The target is a dirigent protein from a Verrucomicrobiota bacterium.

Target sequence: MQGTGGCVFDFLVSNSGYATELGAFTGYAEFIPNLCDLTYTGFFYWTAANGDQISGPFSGYLTPTATQGVFDNHETAIVTGGTGRFAGATGIFTLTGQVNFATLSFALPWKGTISSVGSTK

Starting binder sequence: MVEVDDNGVRLVFDGFEIIIRPRPDEPPSPETDEILRALREIARKFRLPASVSVRDDDFARFFVAMVLIALLAFYLLLEAYKEVKKKR

Predicted complex (target, then binder):
């Protein structure tokens, strides 16, 4: 990625939550948007309460539509790393849909697979 | 909540935090600081979503919510960028 006079920034994204199968978890990602062409790349980490982690790169873009505040979005995320019960995990996820920031409404179908290697036990 | 420090703009949601900053490994442009100042004002006025609803799966809900929050931040930054460019 190449700098473009104020077009490229860093987002450091973190969150926490709960998933029924995995319990408490934290997420972290570096998200690198380019405002000149509305693309982005990054890398995510998802960490379960016991420290087991899934990680991988992602990339995507936003495309303006004829309606102000509405964008098409496409993203691909790839699971390339895992630890503990996620050791050997792989996966590819795609997201294709629309986001409407004027109404804060979203239609983003998520498609993908993740190989569940299961626990080390 | 919106916080500002020398490293950029921090947006905090219930359960989410996004730090928006210039690329640390590149020289900043004169516009970068102006864009971050504009972002602060836009974000202060913007009503942030309380939740994101995703059907079927807690795991899918989490990933989609993270993506949507990051895309919202991208949109707000884009609006700040356009505001700065409109003045030039």
């Amino acid at each position: 990625m190449q700098g473009t006079g104020g077009c490229v920034f860093d987002f450091l994204v973190s969150n926490s939550g709960y998933a029924t199968e995995l319990g408490a978890f934290t997420g972290y990602a570096e998200f690198i948007p380019n405002l000149c062409d509305l693309t982005y790349t990054g890398f995510f980490y998802w960490t379960a309460a016991n420290g087991d982690q899934i990680s991988g790169p992602f990339s995507g873009y936003l495309t303006p539509t004829a309606t102000q505040g509405v964008f098409d979005n496409h993203e691909t995320a790839i699971v390339t790393g895992g630890t503990g019960r996620f050791a050997g995990a792989t996966g590819i996820f795609t997201l294709t849909g629309q986001v409407n920031f004027a109404t804060l409404s979203f239609a983003l179908p998520w498609k993908g697979t993740i190989s569940s290697v299961g626990s080390t036990k | 909540m919106v916080e500002v420090d020398d490293n950029g703009v921090r947006l905090v949601f219930d359960g989410f935090e996004i730090i928006i900053r210039p690329r640390p490994d590149e020289p900043p442009s004169p516009e970068t600081d102006e864009i971050l100042r504009a972002l602060r004002e836009i974000a202060r006025k913007f009503r942030l979503p309380a939740s994101v609803s995703v059907r079927d799966d807690d795991f899918a809900r989490f990933f989609v919510a993270m993506v949507l929050i990051a895309l919202l931040a991208f949109y707000l930054l884009l609006e700040a960028y356009k505001e700065v460019k409109k003045k030039r």

All structures here were computed, as was every verdict on whether a change strengthened, weakened or preserved binding; nothing was measured.

In the first trial, adding Ile19Val, Phe62Val and Ala73Arg to the binder was predicted to make binding much weaker. Val19 kept its strand's backbone hydrogen bond to target Leu12. On the binder's second helix, Val62 still touched target Trp46 but lost Phe25, and Arg73 found no steady partner where alanine had rested against target Phe11. The binder shifted, and its Arg21 lost a salt bridge to target Asp10. A long, charged side chain may fit poorly beside Phe11, though no replacement was tested alone. The starting design remained the parent sequence.

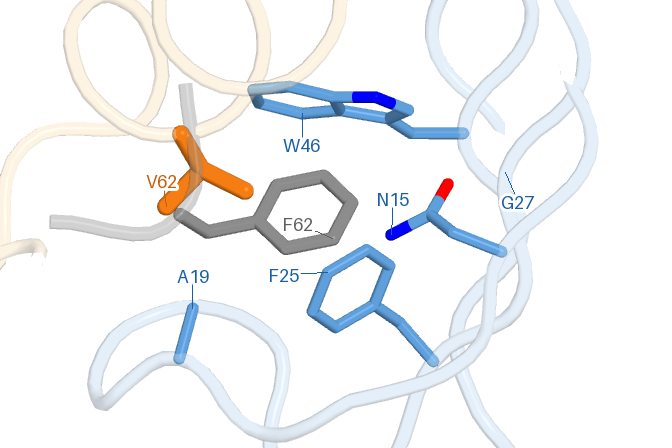
Phe62Val near target Phe25 and Trp46, with the old side chain gray, the new one orange and target residues blue. Each close-up shows one of several predicted models, with close polar atoms joined by dashes; the text goes by what most predictions agree on, which may be fewer bonds.

Computed binding strength for the Asp58Asn, Phe62Asp and Tyr81Trp variant seemed level with the parent sequence. Loop residue 58 left target Ala19 and only grazed Thr20. Asp62 lay against target Tyr18 and Phe25 instead of Phe25 and Trp46, while Trp81 kept target Leu35 but lost Cys7. Position 62 apparently did not require an aromatic ring. None of these replacements was kept.

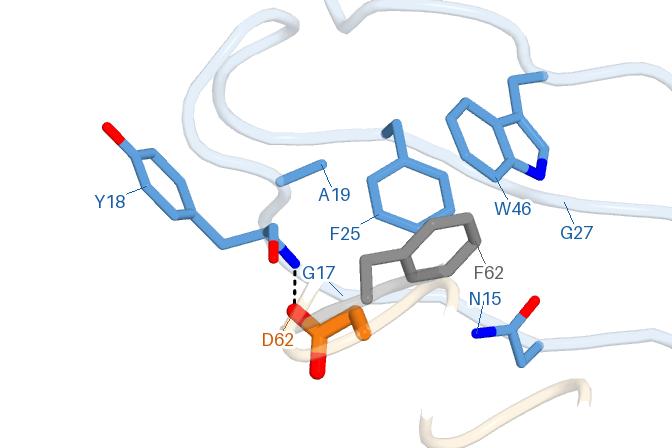
Phe62Asp with target Tyr18, Phe25 and Trp46.

With Ile18Val, Glu26Asn and Leu68Ile, the modelled association with the target seemed to hold. The smaller Val18 still reached target Phe11 and Val13 from the binder's strand. Asn26 gave up a loop hydrogen bond to the backbone of target Gly3, and helix residue Ile68 kept target Phe106 but lost Leu108. Those lost contacts were probably dispensable, and the parent sequence stayed.

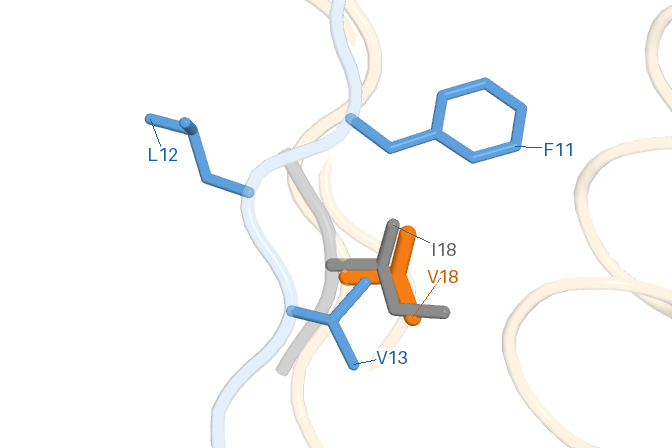
Ile18Val beside target Phe11, Leu12 and Val13.

Between the parent sequence and the Leu72Phe, Ala73Leu variant, the better predicted binder was the parent. Phe72 added target Leu104 to the existing contact with Phe101, and Leu73 still met target Phe11. The contacts alone did not explain the loss, although leucine may have been too bulky for the space that alanine had filled.

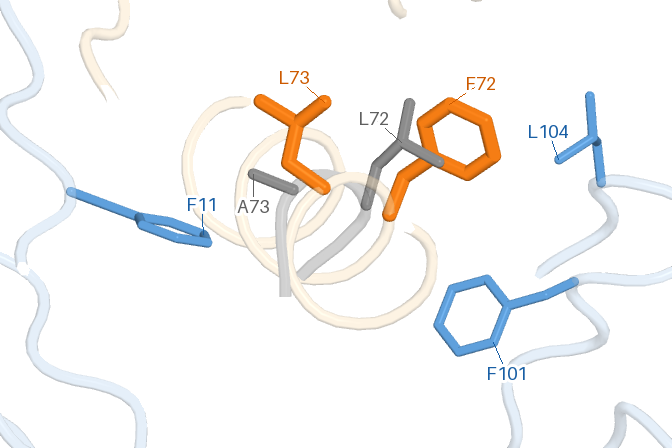
Leu72Phe and Ala73Leu with target Phe11, Phe101 and Leu104.

After Ile20Phe, Arg21Ser and Val64Ile, the binder showed a large loss in predicted affinity and could not be placed reliably on the target. In the parent sequence, strand residue Ile20 had touched target Phe11, Arg21 had paired with target Asp10 through both backbone and charge, and helix residue Val64 had met target Trp110. Serine cannot form that salt bridge, and the two larger side chains may have crowded their sites, but the effects could not be separated.

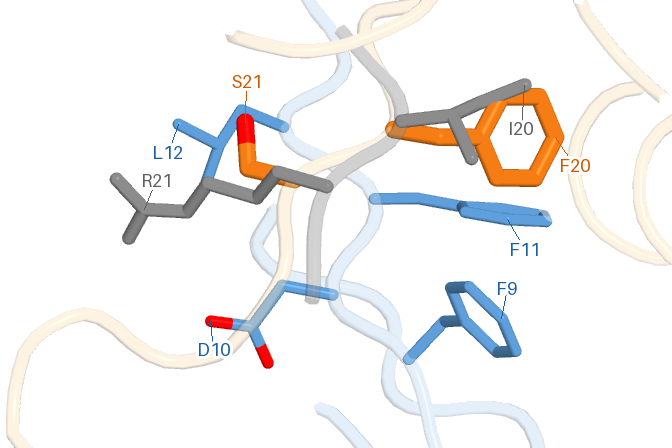
Arg21Ser and Ile20Phe, laid onto the parent's pose, near target Phe9, Asp10, Phe11 and Leu12.

Introducing Ser29His and Ala73Tyr was expected to weaken binding. His29, in a loop, settled against target Gly5, which serine had only brushed, and Tyr73 retained the contact with target Phe11. Every enlargement of Ala73 had now appeared in a weaker variant, suggesting limited room there, though each came with other replacements.

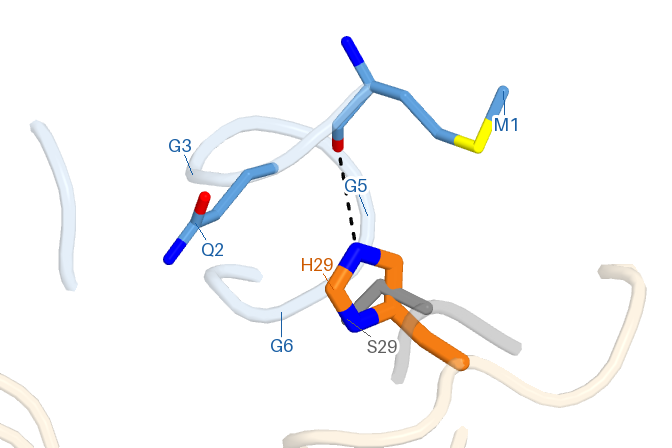
Ser29His near target Gly3, Gly5 and Gly6.

Predicted binding for the Gly15Asn and Leu72Tyr variant was about equal to that of the parent sequence, which was retained. Asn15 preserved the backbone pairing with target Ser16 and added a hydrogen bond to that residue's backbone. Tyr72 reached target Phe101 and Leu104, just as phenylalanine had. Since a ring was tolerated here, Ala73Leu became the likelier cause of the loss in the fourth trial.

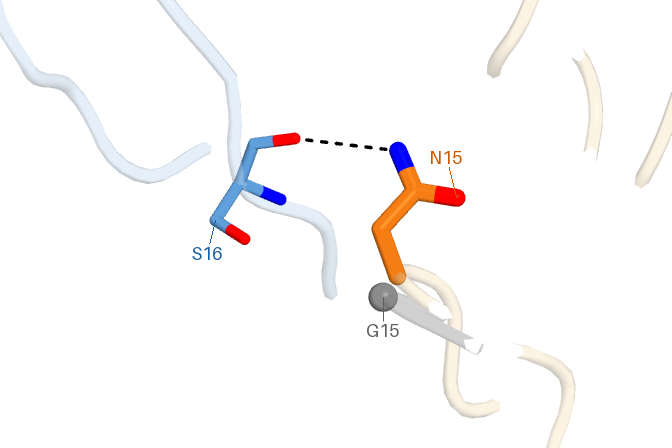
Gly15Asn beside target Ser16.

With Glu17Ser, Arg21Tyr and Tyr75Phe, the computed association seemed to deteriorate. Ser17 kept the backbone bond to target Ser14, and helix residue Phe75 kept target Phe71 and Phe101. Tyr21 preserved the backbone bond to target Asp10 and still lay against Asp10 and Leu12, but it had no positive charge to offer. The missing salt bridge was a plausible cause, although binder Ile35 also lost touch with target Phe9.

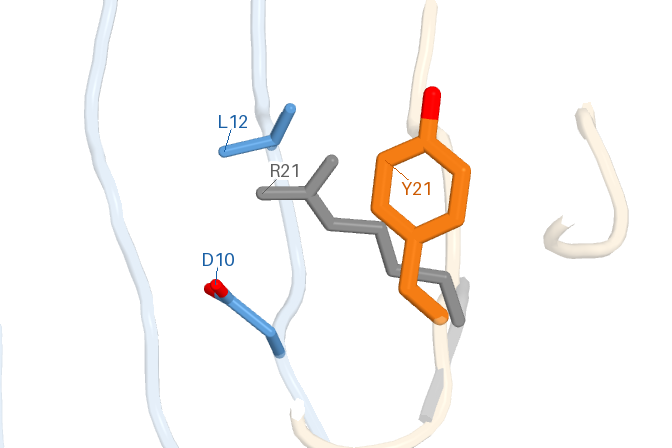
Arg21Tyr with target Asp10 and Leu12.

Of the parent sequence and the Glu17Asp, Tyr75Val, Tyr81Pro variant, the parent was by far the better predicted binder, and the variant had no dependable bound structure. Glu17 had paired with the backbone of target Ser14, Tyr75 had touched target Phe71 and Phe101, and Tyr81 had covered target Cys7 and Leu35. Aspartate generally favors strands less than glutamate, valine has less reach than tyrosine, and proline disrupts helices, so any of them could have contributed.

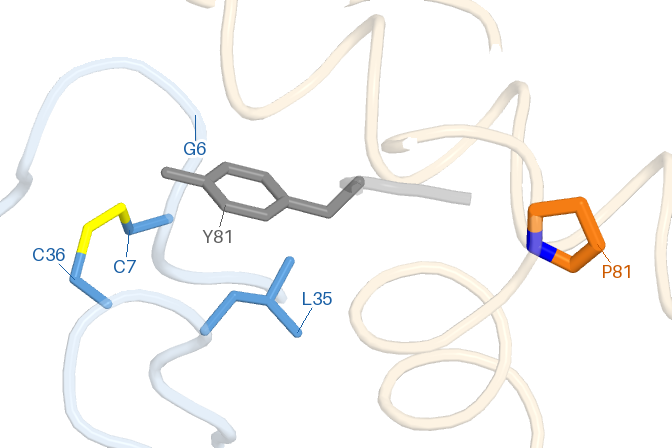
Tyr81Pro, laid onto the parent's pose, near target Cys7 and Leu35.

Leu36Ile, Met66Leu and Val67Glu left the binder at parity with the parent sequence in predicted affinity, and were not carried forward. Ile36, on the first helix, kept target Phe9. Leu66 held on to target Val13 and exchanged Gly27 for Ser14 and Asn15. Glu67 left target Leu95 and sat close to target Glu75. Like charges normally repel, and the contacts did not show why this pairing was tolerated.

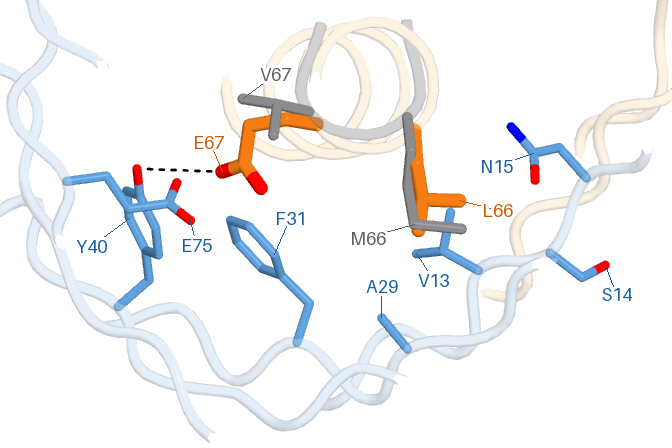
Met66Leu and Val67Glu with target Val13, Ser14, Asn15 and Glu75.

Adding Ile19Glu and Arg23Ser was predicted to make little difference to binding. Glu19 maintained the backbone bond to target Leu12 and now also leaned against that residue. In the loop after the strand, Ser23 lost target Ile32 but kept Val8 and Phe9, gaining a backbone hydrogen bond to Val8. That bond may have offset the shorter side chain. The parent sequence was unchanged.

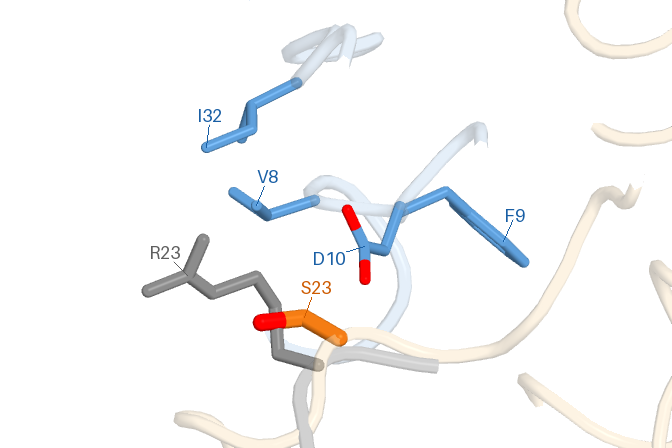
Arg23Ser near target Val8, Phe9 and Ile32.

Binding strength for the Phe16Tyr and Arg23Ala variant also seemed level with the parent sequence in the model, so neither replacement was adopted. Tyr16 touched target Asn15 as phenylalanine had. Ala23 behaved like serine, losing target Ile32 and forming the backbone bond to Val8. Position 23 therefore appeared to need neither length nor charge.

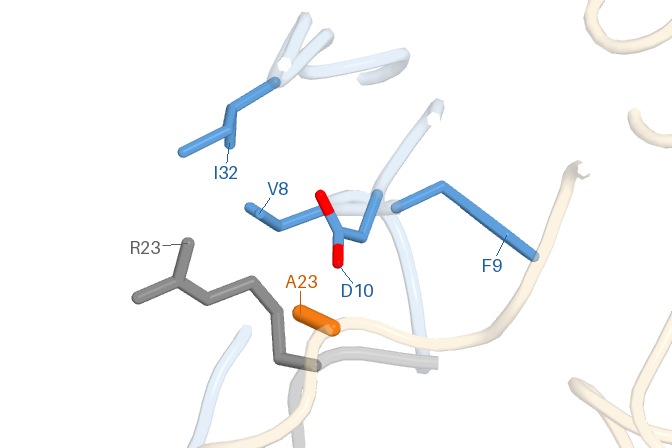
Arg23Ala near target Val8, Phe9 and Ile32.

With Leu36Tyr, Arg47Pro and Phe74Met, the predicted association worsened. Tyr36 only skimmed target Phe9, where leucine had packed, and loop residue 47 remained marginal to target Leu104. Met74 kept most of phenylalanine's hydrophobic pocket, including target Leu35, Leu38 and Tyr40, but traded Phe11 for Phe31. Binder Ile18 also lost target Phe11, and Arg21 lost its backbone bond to target Asp10. Looser packing around Phe9 and Phe11 may have unsettled the strand pairing.

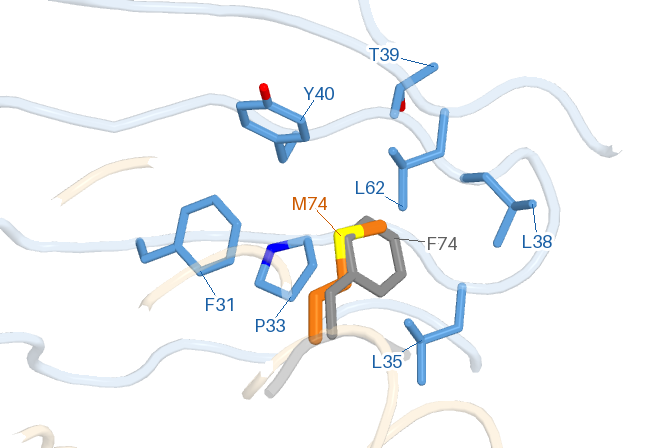
Phe74Met among target Phe31, Pro33, Leu35, Leu38, Tyr40 and Leu62.

Between the parent sequence and the Ile19Phe, Arg61Ala variant, the better predicted binder was the variant. Phe19 kept the backbone bond to target Leu12 and added packing against it. Helix position 61 had no steady target contact before or after, but nearby binder Asp57 and Phe59 gained hydrogen bonds to target Thr20 and Glu21, respectively. Glu19 had also touched Leu12 without an overall gain, so the benefit may have come from the ring's broader hydrophobic face, from the helix's start settling differently, or both. This variant became the parent sequence.

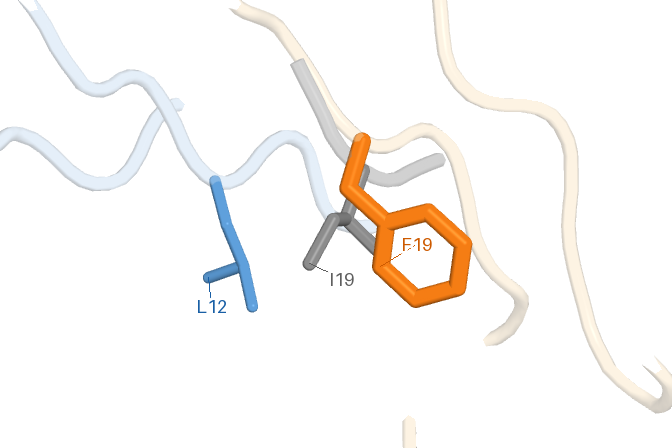
Ile19Phe beside target Leu12.

After Ile18Val and Ala70Arg, the binder showed lower predicted affinity than the new parent sequence. Val18 again kept target Phe11 and Val13. Arg70 extended alanine's contact with target Phe31 to Val13 and Phe58 and formed a salt bridge with Glu75. However, binder Asp57 lost its backbone pairing with target Thr20, and Phe59 lost target Phe44. Because Ile18Val had been tolerated earlier, arginine was the likelier cause: burying a bulky, charged group may have cost more than the salt bridge returned.

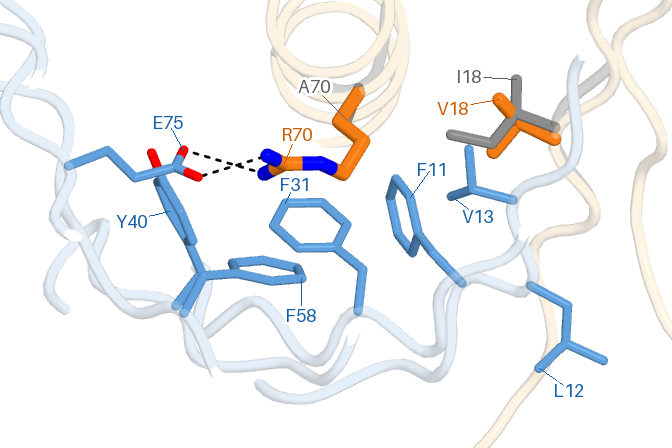
Ala70Arg and Ile18Val with target Phe11, Val13, Phe31, Phe58 and Glu75.

Adding Phe63Tyr, Val67Asn and Leu68Ala to the second helix was predicted to tighten binding. Tyr63 kept target Phe44, Trp46 and Phe93, lost Ala77, gained Leu95 and Trp110, and hydrogen-bonded to Glu75. Asn67 left target Glu75 for Phe31 while retaining Leu95, and Ala68 kept target Phe106 but lost Leu108. Tyrosine plausibly suited this site by satisfying a carboxylate while preserving aromatic packing, though its share of the gain was not isolated. All three replacements were kept.

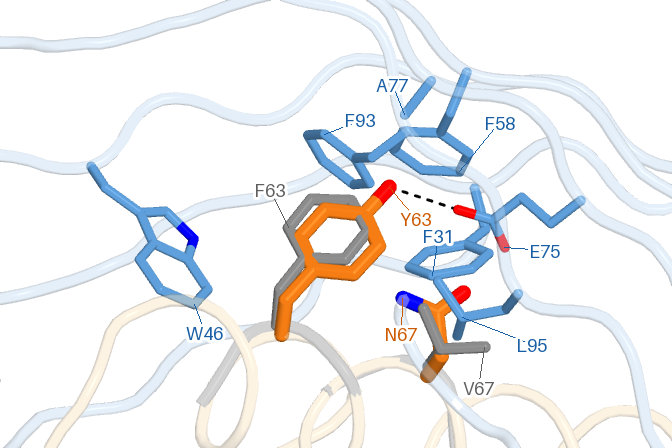
Phe63Tyr and Val67Asn with target Phe31, Trp46, Glu75, Phe93 and Leu95.

That variant, carrying Ile19Phe, Arg61Ala, Phe63Tyr, Val67Asn and Leu68Ala, was the best overall, with a confidently modelled interface and far better predicted binding than the starting design.

Final binder sequence: MVEVDDNGVRLVFDGFEIFIRPRPDEPPSPETDEILRALREIARKFRLPASVSVRDDDFAAFYVAMNAIALLAFYLLLEAYKEVKKKR

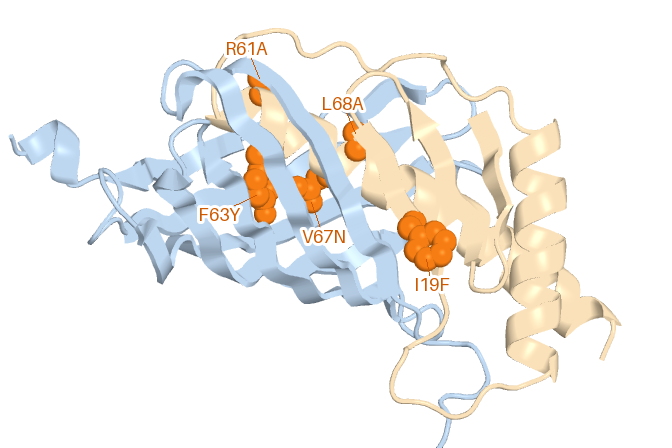
The final complex, with the target pale blue, the binder pale orange and side chains that differ from the start as orange spheres.

The predictions favored a binder that paired a strand with the target and laid a largely hydrophobic helix against its aromatic residues. Binder positions 15, 17, 19 and 21 supplied backbone bonds to target Ser16, Ser14, Leu12 and Asp10. The preferred side chains were phenylalanine at 19, arginine at 21 for the salt bridge, and aliphatic residues at 18, 20 and 36 against target Phe9 and Phe11. On the helix, the best design used Phe59 and Tyr63 near target Trp46, with the tyrosine's hydroxyl available to Glu75, followed by Phe74 in the hydrophobic pocket and tyrosines at 75 and 81. Binder positions 23, 62, 67 and 68 tolerated more variety. Although these lessons came from combined replacements, the predictions argued for keeping alanine at 70 and 73, and against removing the charge at 21, shrinking the ring at 75 or putting proline in the helix.